# Design review: a minibinder for a RusA-like endonuclease

The target is a RusA-like Holliday junction resolvase from Micromonosporaceae, a member of a family that cuts four-way DNA junctions. Its binding site comprises an exposed β-strand, the neighbouring helices and the loops around them.

Target sequence: MHHGSVEDMTDLPDGTEGTAEIAFDVPGWPPTKNEATSLLSAGHSHAARVRALLNAAGQAAARLGWPPLACQIALDLVVRGPNQAPSDATNYLGGVGDVLQVKATGNLDLAHLGALRQVALYLDDRQVRQIRYTEEWAEQPSYTVRIHPLAVGAAPGPAAGQSSSSAPHPLN

Starting binder, 68 residues: RRRRRRRRRRIRVEFEVTDDGEVRVLEFEVSYDDYDGDDDDEEEEEERLRIEEKMERFLARLYRRRRQ

Predicted starting complex, target first:
Amino acid sequence: MHHGSVEDMTDLPDGTEGTAEIAFDVPGWPPTKNEATSLLSAGHSHAARVRALLNAAGQAAARLGWPPLACQIALDLVVRGPNQAPSDATNYLGGVGDVLQVKATGNLDLAHLGALRQVALYLDDRQVRQIRYTEEWAEQPSYTVRIHPLAVGAAPGPAAGQSSSSAPHPLN
Amino acid sequence: RRRRRRRRRRIRVEFEVTDDGEVRVLEFEVSYDDYDGDDDDEEEEEERLRIEEKMERFLARLYRRRRQ
């Protein structure tokens, strides 16, 4: 029996739920992790980049109700700019990865971040098990971060079956 | 400095780290959008190798301690 196959507020059948992704754009270059000074310190030369990243991540997380994930994740970073990126890909990946994890209480004073110190998309950057990095040209520097959970418990492809091969059922 | 010509570099790399901490390369492409592909082929290959090596070291560093 069909239960009113009209698209209600859930939009799609349950079979398409569970493909969670957070994605957001940030102006400027990403912060880099290639100095002894912590990226999170107020004195770091990239402190403004850290704030820009946390602002964008926090807004996206609030819109989605995104909690810091504890599972394995994929990280996709696209860096754009008018020249070749001024730092190596690994420095950007290290910087973004470090900034977006839960802020350790450690000895570091995070007061300059205010509410931003609560922004995290995952607990620890060692949860990152898949990385995609892309560089593209653009007239102004900017970057995009995408994060999505990976299957835990690692049977091939059991991601709850919800991100199964279904292209969304297009009405056309 | 006479280098005003900017090569538009495209990098697209994808790596996976297994539960055992092994790094697998799923995709690795470095290319340039400008049309000047003569002597640059050797320099491009060296740059590709350099990027790959740095990325593999970065991933290995994330998971080094698991060797015990």

The binder's first strand pairs with the target's backbone from Arg129 to Glu135, while its helix lies against the target's Thr90, Leu93, Gly94 and Ile131. Every structure here, and every gain, loss or tie, is a computational estimate rather than a measurement. Mutations are always in the binder, and each variant is built on and compared with the incumbent, the best design so far.

## 1. Valine 17 to leucine

Val17, on the binder's first strand, shares a backbone hydrogen bond with the target's Arg129 and rests against it. I'd call leucine a predicted winner for binding, and it is carried forward. Both contacts persist. Elsewhere, the binder's Phe15 and Met55 gain packing on the target's Ile131 and Tyr133, respectively, while its Tyr63 leaves Arg129. The longer side chain may help the interface settle more snugly.

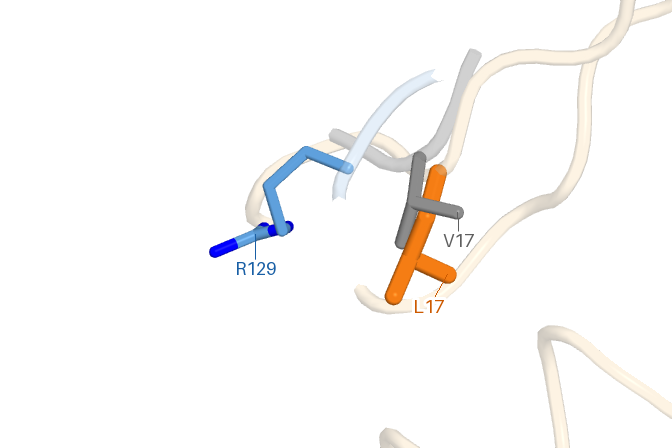
Valine 17 to leucine beside Arg129, with the old side chain gray, the new one orange and target residues blue. Throughout, dashed lines are the polar contacts of just the one model drawn; the description keeps to bonds found in a majority of the models.

## 2. Arginine 12 to glycine and arginine 66 to tyrosine

Strand residue Arg12 sits near the target's like-charged Arg132, and helix residue Arg66 lies against the target's Arg126. Per the model, the pair probably lowers affinity. Gly12 only grazes the target's Tyr133 and Thr134, Tyr66 stays against Arg126, and the binder's Arg65 gains a backbone hydrogen bond there. Glycine's flexibility could weaken the strand, but the two mutations cannot be judged separately.

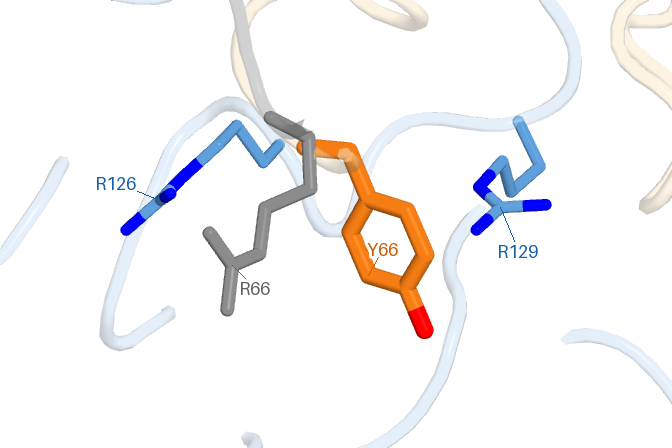
Arginine 66 to tyrosine, with the target's Arg126 and Arg129.

## 3. Leucine 17 to isoleucine and aspartate 19 to tyrosine

Both binder residues engage the target's Arg129, Leu17 through backbone pairing and packing, and loop residue Asp19 through a salt bridge. The predicted effect on binding, judged against the incumbent, is a large reduction. The model cannot place this variant reliably, so its contacts are unknown. Losing the charge partner and changing the shape at position 17 are both plausible causes.

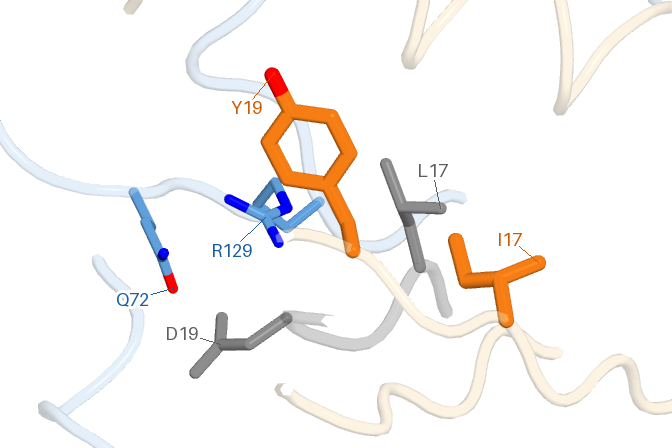
Leucine 17 to isoleucine and aspartate 19 to tyrosine, laid onto the earlier design's pose by the target's Gln72 and Arg129.

## 4. Glutamate 47 to asparagine

Glu47, in the binder's helix, only brushes the target's Gln84. Asparagine appears in the model to impair binding. It makes no lasting contact with the target, and so small a difference explains little. Asparagine's weaker preference for helices may be responsible.

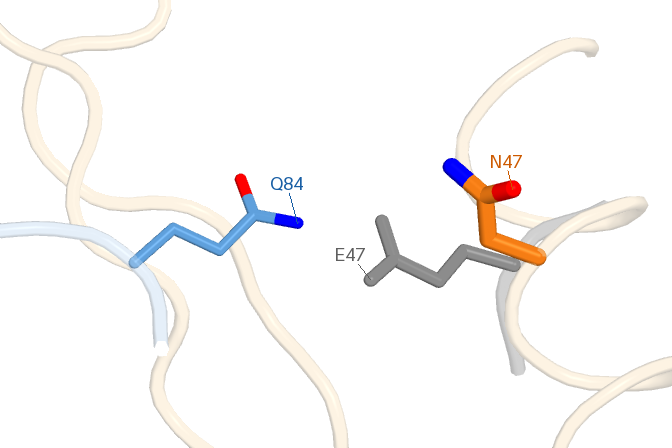
Glutamate 47 to asparagine, with the target's Gln84.

## 5. Leucine 59 to phenylalanine

Leu59 reaches from the binder's helix to the target's Ile131. I'd expect phenylalanine to be a loser for binding. The ring touches more of the target, spanning Arg129, Gln130 and Ile131, but its rigid bulk may fit poorly in a space that suits leucine.

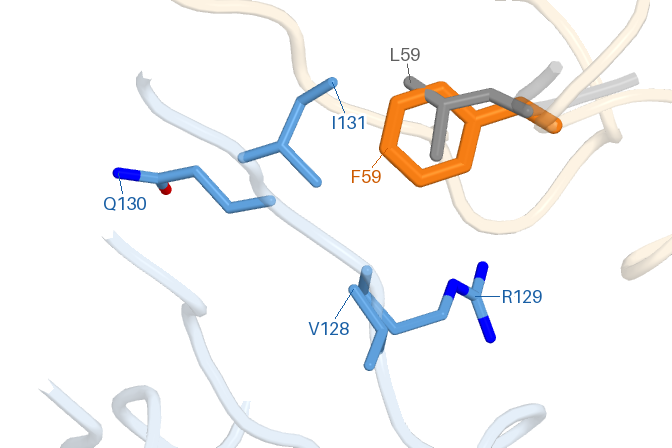
Leucine 59 to phenylalanine, with the target's Val128, Arg129, Gln130 and Ile131.

## 6. Arginine 12 to histidine

The binder's Arg12 holds a positive charge close to the target's Arg132. Per the model, histidine probably does not alter affinity, so the incumbent stays. His12 lies against Arg132 and hydrogen-bonds to the target's Thr134. These attractive-looking contacts bring no net gain, which suggests that the neighbouring charges cost little to begin with.

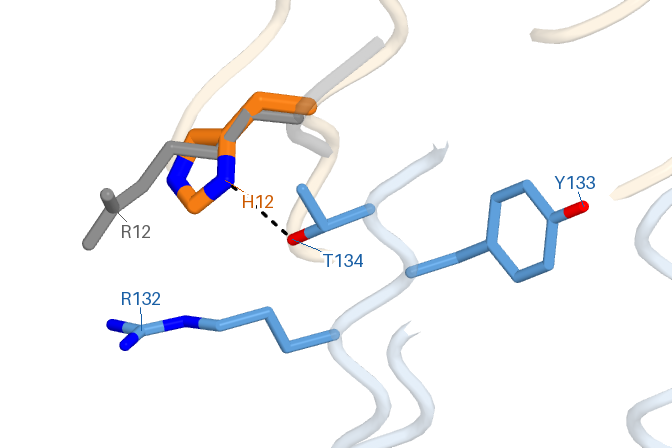
Arginine 12 to histidine, with the target's Arg132, Tyr133 and Thr134.

## 7. Threonine 18 to glutamine and methionine 55 to tyrosine

Thr18, on the binder's strand, has a backbone hydrogen bond with the target's Arg129, while helix residue Met55 nestles against the target's Thr90, Leu93 and Tyr133. The computed effect on binding is a large reduction. Gln18 keeps the bond. Tyr55 touches Thr90 and Ile131 but neither Leu93 nor Tyr133, and the binder's Val13 also loses its packing on Tyr133. A stiff ring may disrupt this cluster, although neither mutation is isolated.

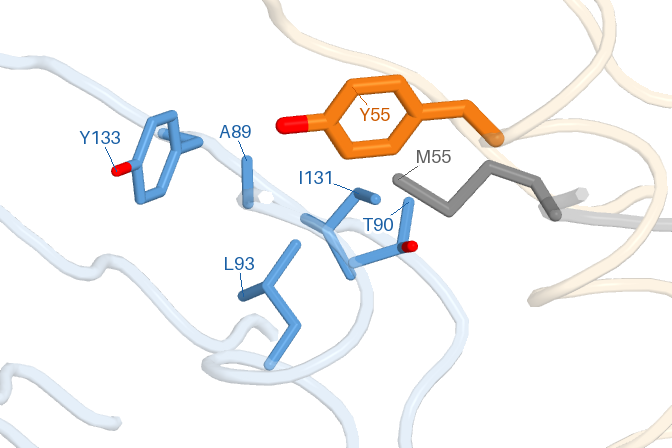
Methionine 55 to tyrosine, with the target's Ala89, Thr90, Leu93, Ile131 and Tyr133.

## 8. Phenylalanine 58 to leucine

Phe58, in the binder's helix, covers the target's Thr90, Leu93, Gly94 and Ile131. Leucine appears to impair predicted binding. It reaches only Thr90, and the binder shifts. Its Arg9 and Ile11 lose packing on the target's Gln84 and Tyr133, and its Lys54 loses a salt bridge to the target's Asp88. The broad ring probably helps fix the whole pose.

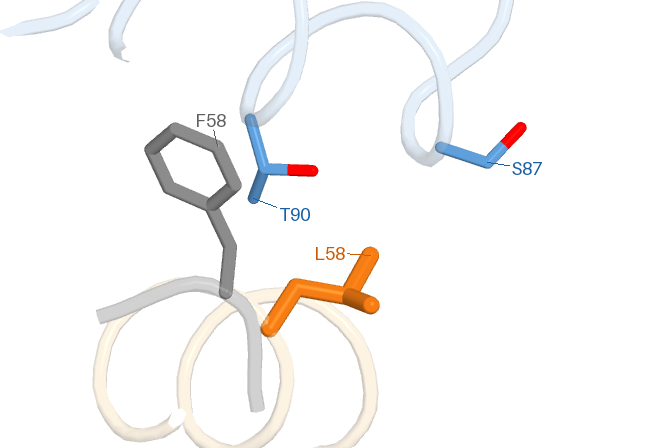
Phenylalanine 58 to leucine, with the old binder laid onto the new pose by the target's Ser87 and Thr90.

## 9. Arginine 12 to methionine

The binder's Arg12 is still next to the target's Arg132. I'd call methionine a predicted loser for binding. It removes the like charge and leans on Arg132, so the contacts do not explain the loss. Since histidine is tolerated, this position may prefer a polar side chain.

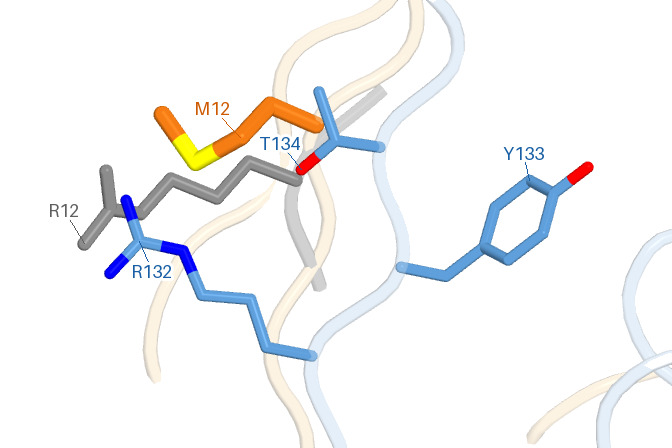
Arginine 12 to methionine, with the target's Arg132, Tyr133 and Thr134.

## 10. Arginine 65 to lysine

Arg65, near the end of the binder's helix, makes only glancing contact with the target's Arg126. Per the model, lysine probably leaves affinity unchanged, and it is not adopted. Lys65 has no consistent partner on the target. Exchanging one long, positive side chain for another at the rim seems to matter little.

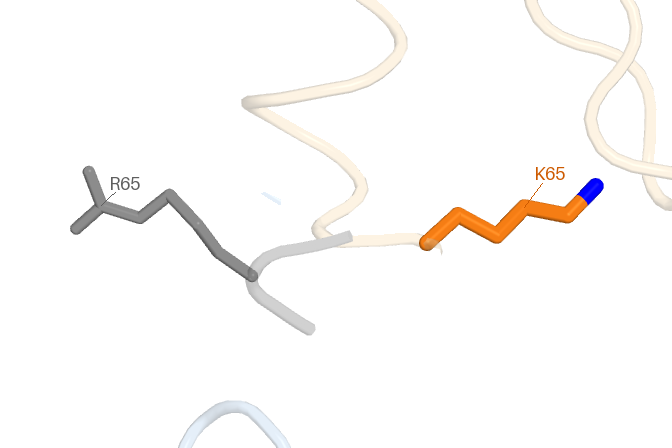
Arginine 65 to lysine, with the old binder laid onto the new pose and no target residue close enough to draw.

## 11. Valine 13 to tryptophan

Val13, within the binder's paired strand, meets the target's Tyr133 through both backbone hydrogen bonding and packing. The modelled effect of tryptophan on binding is a large reduction. Trp13 keeps both contacts and reaches the target's Ala89, but the binder's Met55 comes away from Tyr133 and its Leu59 from the target's Ile131. The bulky indole probably wedges the helix off the target.

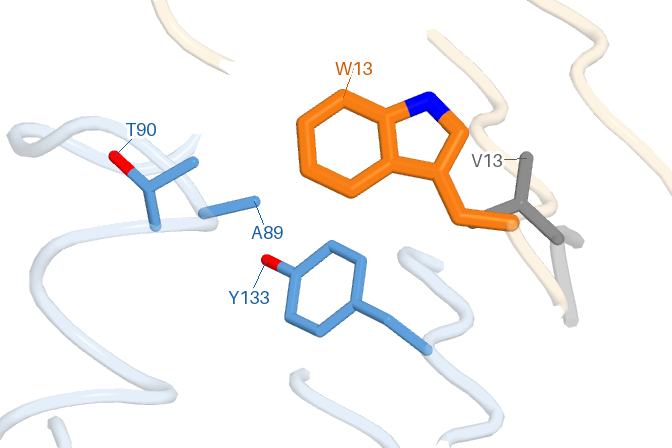
Valine 13 to tryptophan, with the target's Ala89, Thr90 and Tyr133.

## 12. Isoleucine 11 to tyrosine

Ile11, on the same binder strand, sits against the target's Tyr133 and Glu135 and pairs with the backbone of Glu135. Tyrosine appears in the model to impair binding severely. No trustworthy pose emerges, so any explanation is tentative, but the ring may be too large to let the strands pair.

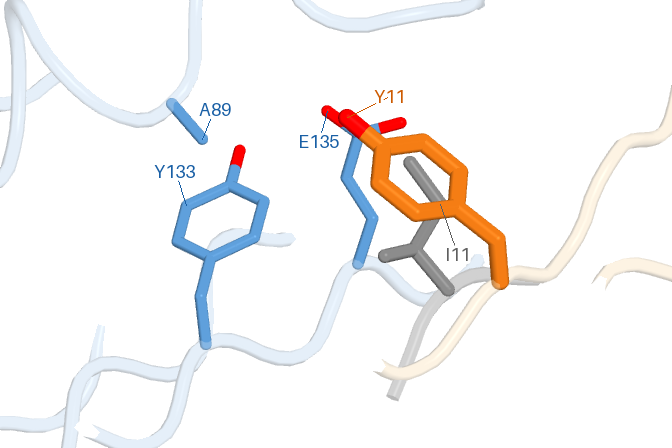
Isoleucine 11 to tyrosine, laid onto the earlier design's pose by the target's Ala89, Tyr133 and Glu135.

## 13. Leucine 59 to isoleucine

The binder's Leu59 rests on the target's Ile131. I'd expect isoleucine to be a loser for binding. Ile59 scarcely reaches Ile131, and the binder's Met55 loses the target's Tyr133. Together with the phenylalanine result, this points to a need for leucine's shape, as neither a ring nor a branch nearer the backbone serves as well.

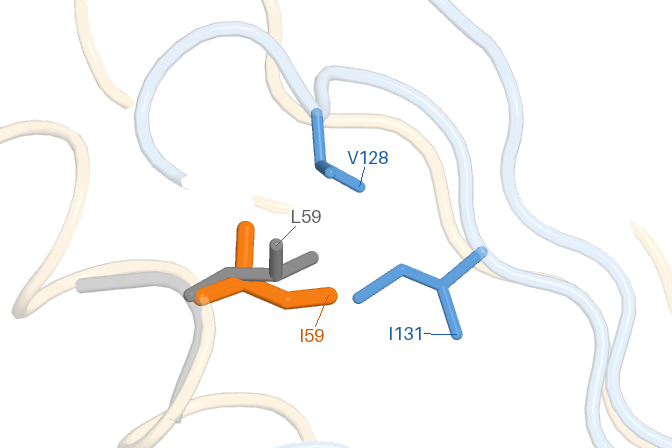
Leucine 59 to isoleucine, with the target's Val128 and Ile131.

## 14. Valine 13 to alanine

The binder's Val13 presses on the target's Tyr133 and pairs with its backbone. Per the model, alanine probably boosts affinity, and this variant becomes the incumbent. Ala13 keeps the backbone bond and gives up the packing. As tryptophan also suggests, space here seems tight, and a lone methyl group may let the surrounding residues seat better.

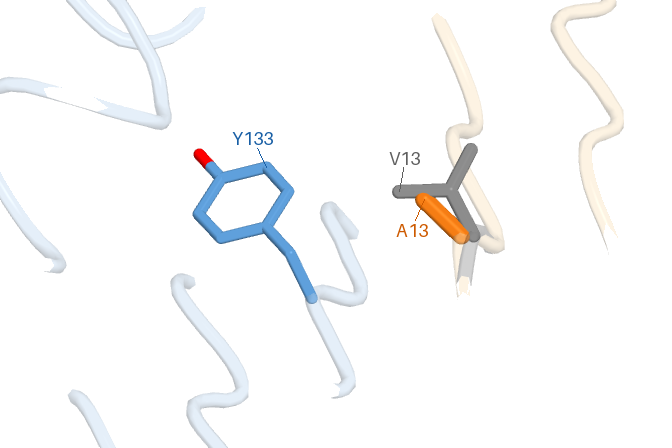
Valine 13 to alanine, with the target's Tyr133.

## 15. Threonine 18 to isoleucine

The binder's Thr18 makes a backbone hydrogen bond with the target's Arg129. The predicted effect of isoleucine on binding is a reduction. The bond disappears, and Ile18 only skims Arg129. A larger, nonpolar side chain may suit this polar edge poorly. The earlier glutamine keeps the bond, but its companion mutation prevents a clean comparison.

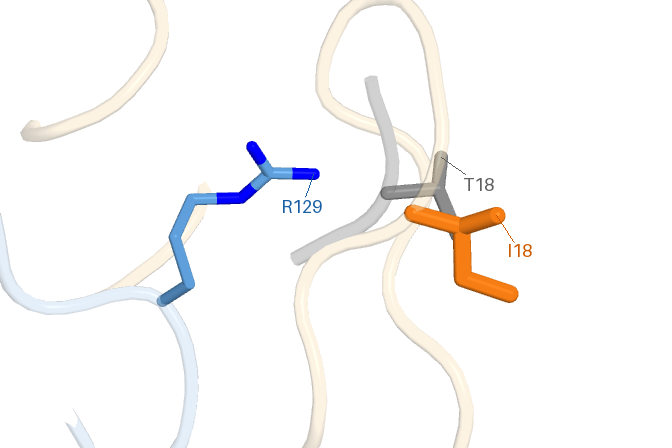
Threonine 18 to isoleucine, with the target's Arg129.

## 16. Arginine 65 to lysine

In the current incumbent, the binder's Arg65 forms a salt bridge with the target's Asp125. It also lies against the target's like-charged Arg126 and shares a backbone hydrogen bond with it. Lysine appears to have no effect on predicted binding, so arginine stays. Lys65 remains against Arg126 but loses the bridge and the bond, and the binder's Thr18 loses its bond to the target's Arg129. These peripheral links may individually be worth little.

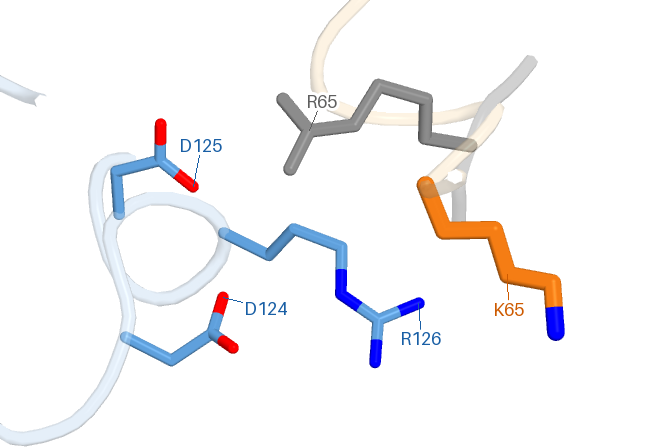
Arginine 65 to lysine, with the target's Asp124, Asp125 and Arg126.

## 17. Glutamate 16 to glutamine and lysine 54 to aspartate

Strand residue Glu16 lightly touches the target's Arg129 and Gln130, and helix residue Lys54 forms a salt bridge with the target's Asp88. I'd call the pair a predicted winner for binding, and both mutations are carried forward. Gln16 hydrogen-bonds to Gln130, while Asp54 puts a negative charge beside Asp88. The new bond might outweigh that repulsion, but neither mutation is tested alone, so neither earns the credit.

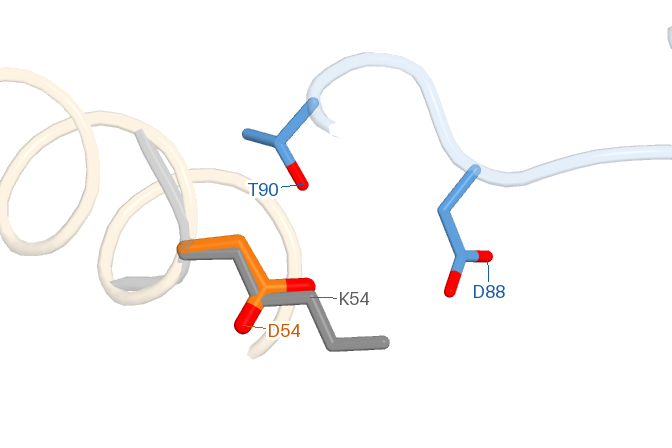
Lysine 54 to aspartate, with the target's Asp88 and Thr90.

## 18. Phenylalanine 58 to glutamine

The binder's Phe58 still spans the target's Thr90, Leu93, Gly94 and Ile131. Per the model, glutamine probably lowers affinity. Gln58 touches only Thr90, adding a hydrogen bond to it, and the pose moves. The binder's Met55 gains the target's Ala89 and Thr90, but its Glu14 loses packing on the target's Arg132, and its Gln16 and Leu17 lose hydrogen bonds to Gln130 and Arg129. A polar amide seems a poor substitute on this largely nonpolar patch.

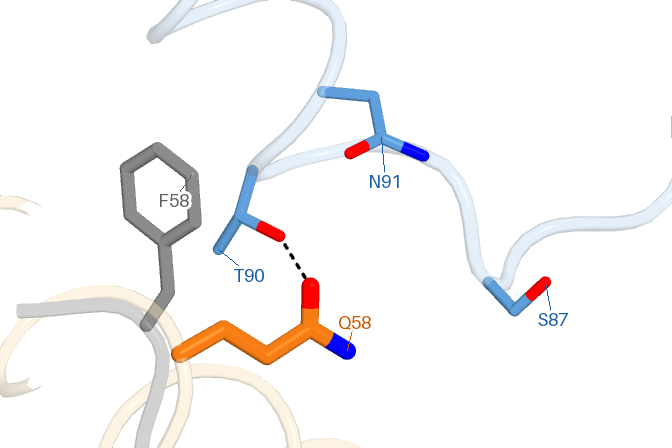
Phenylalanine 58 to glutamine, with the old binder laid onto the new pose by the target's Ser87, Thr90 and Asn91.

## 19. Phenylalanine 58 to methionine

The binder's Phe58 lies across the target's Thr90, Leu93, Gly94 and Ile131. The computed effect of methionine on binding, judged against the incumbent, is a reduction. Met58 keeps most of these partners but misses Gly94. Glycine has no side chain and leaves a shallow surface that a flat ring probably covers best, and none of the replacements tried here reaches it.

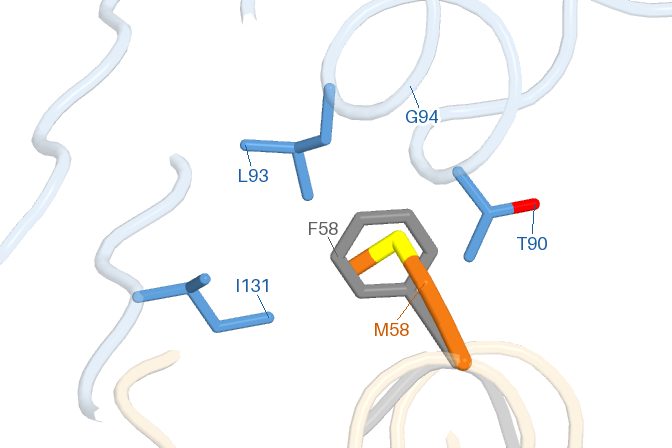
Phenylalanine 58 to methionine, with the target's Thr90, Leu93, Gly94 and Ile131.

## The best design

The best design is variant 17, which carries valine 13 to alanine, glutamate 16 to glutamine, valine 17 to leucine and lysine 54 to aspartate. It is predicted to bind far better than the starting design, and its interface is modelled with confidence.

Final sequence: RRRRRRRRRRIRAEFQLTDDGEVRVLEFEVSYDDYDGDDDDEEEEEERLRIEEDMERFLARLYRRRRQ

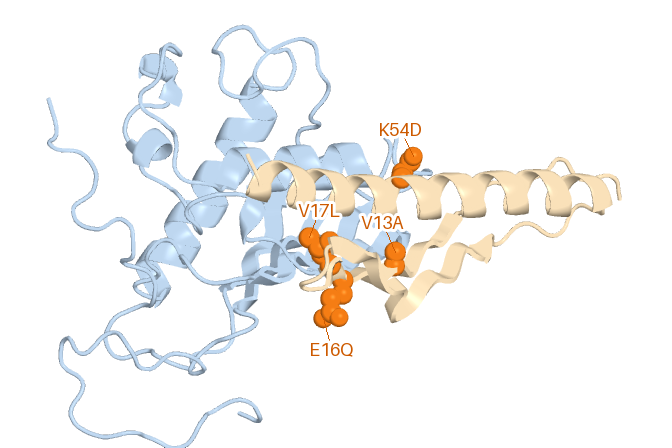
The final complex, with the target pale blue, the binder pale orange and side chains that differ from the start as orange spheres.

## What this target wants

The predictions favor a binder strand whose positions 11, 13, 15 and 17 pair with the target's Glu135, Tyr133, Ile131 and Arg129. They prefer isoleucine to tyrosine at 11, a small alanine at 13 and leucine at 17. On the binder's helix, they favor phenylalanine at 58 over the target's Thr90, Leu93, Gly94 and Ile131, with leucine at 59. Methionine at 55 is worth keeping, though it is changed only in a pair.

Around this core, the predictions favor polar binder residues: arginine or histidine at 12, threonine at 18, glutamate at 47, and Gln16 with Asp54 as a combination. Arginine and lysine serve about equally at 65. The final model also retains salt bridges from the binder's Arg9 to the target's Glu135, from Glu14 and Glu27 to Arg132, and from Asp19 to Arg129, although none is tested alone.

The predictions argue against new aromatic bulk at binder positions 11, 13 and 59, against giving up the ring at 58, and against nonpolar replacements at 12 and 18. An extra contact or a removed like charge does not reliably help, and the favored designs are those whose side chains let strand and helix sit against the target together.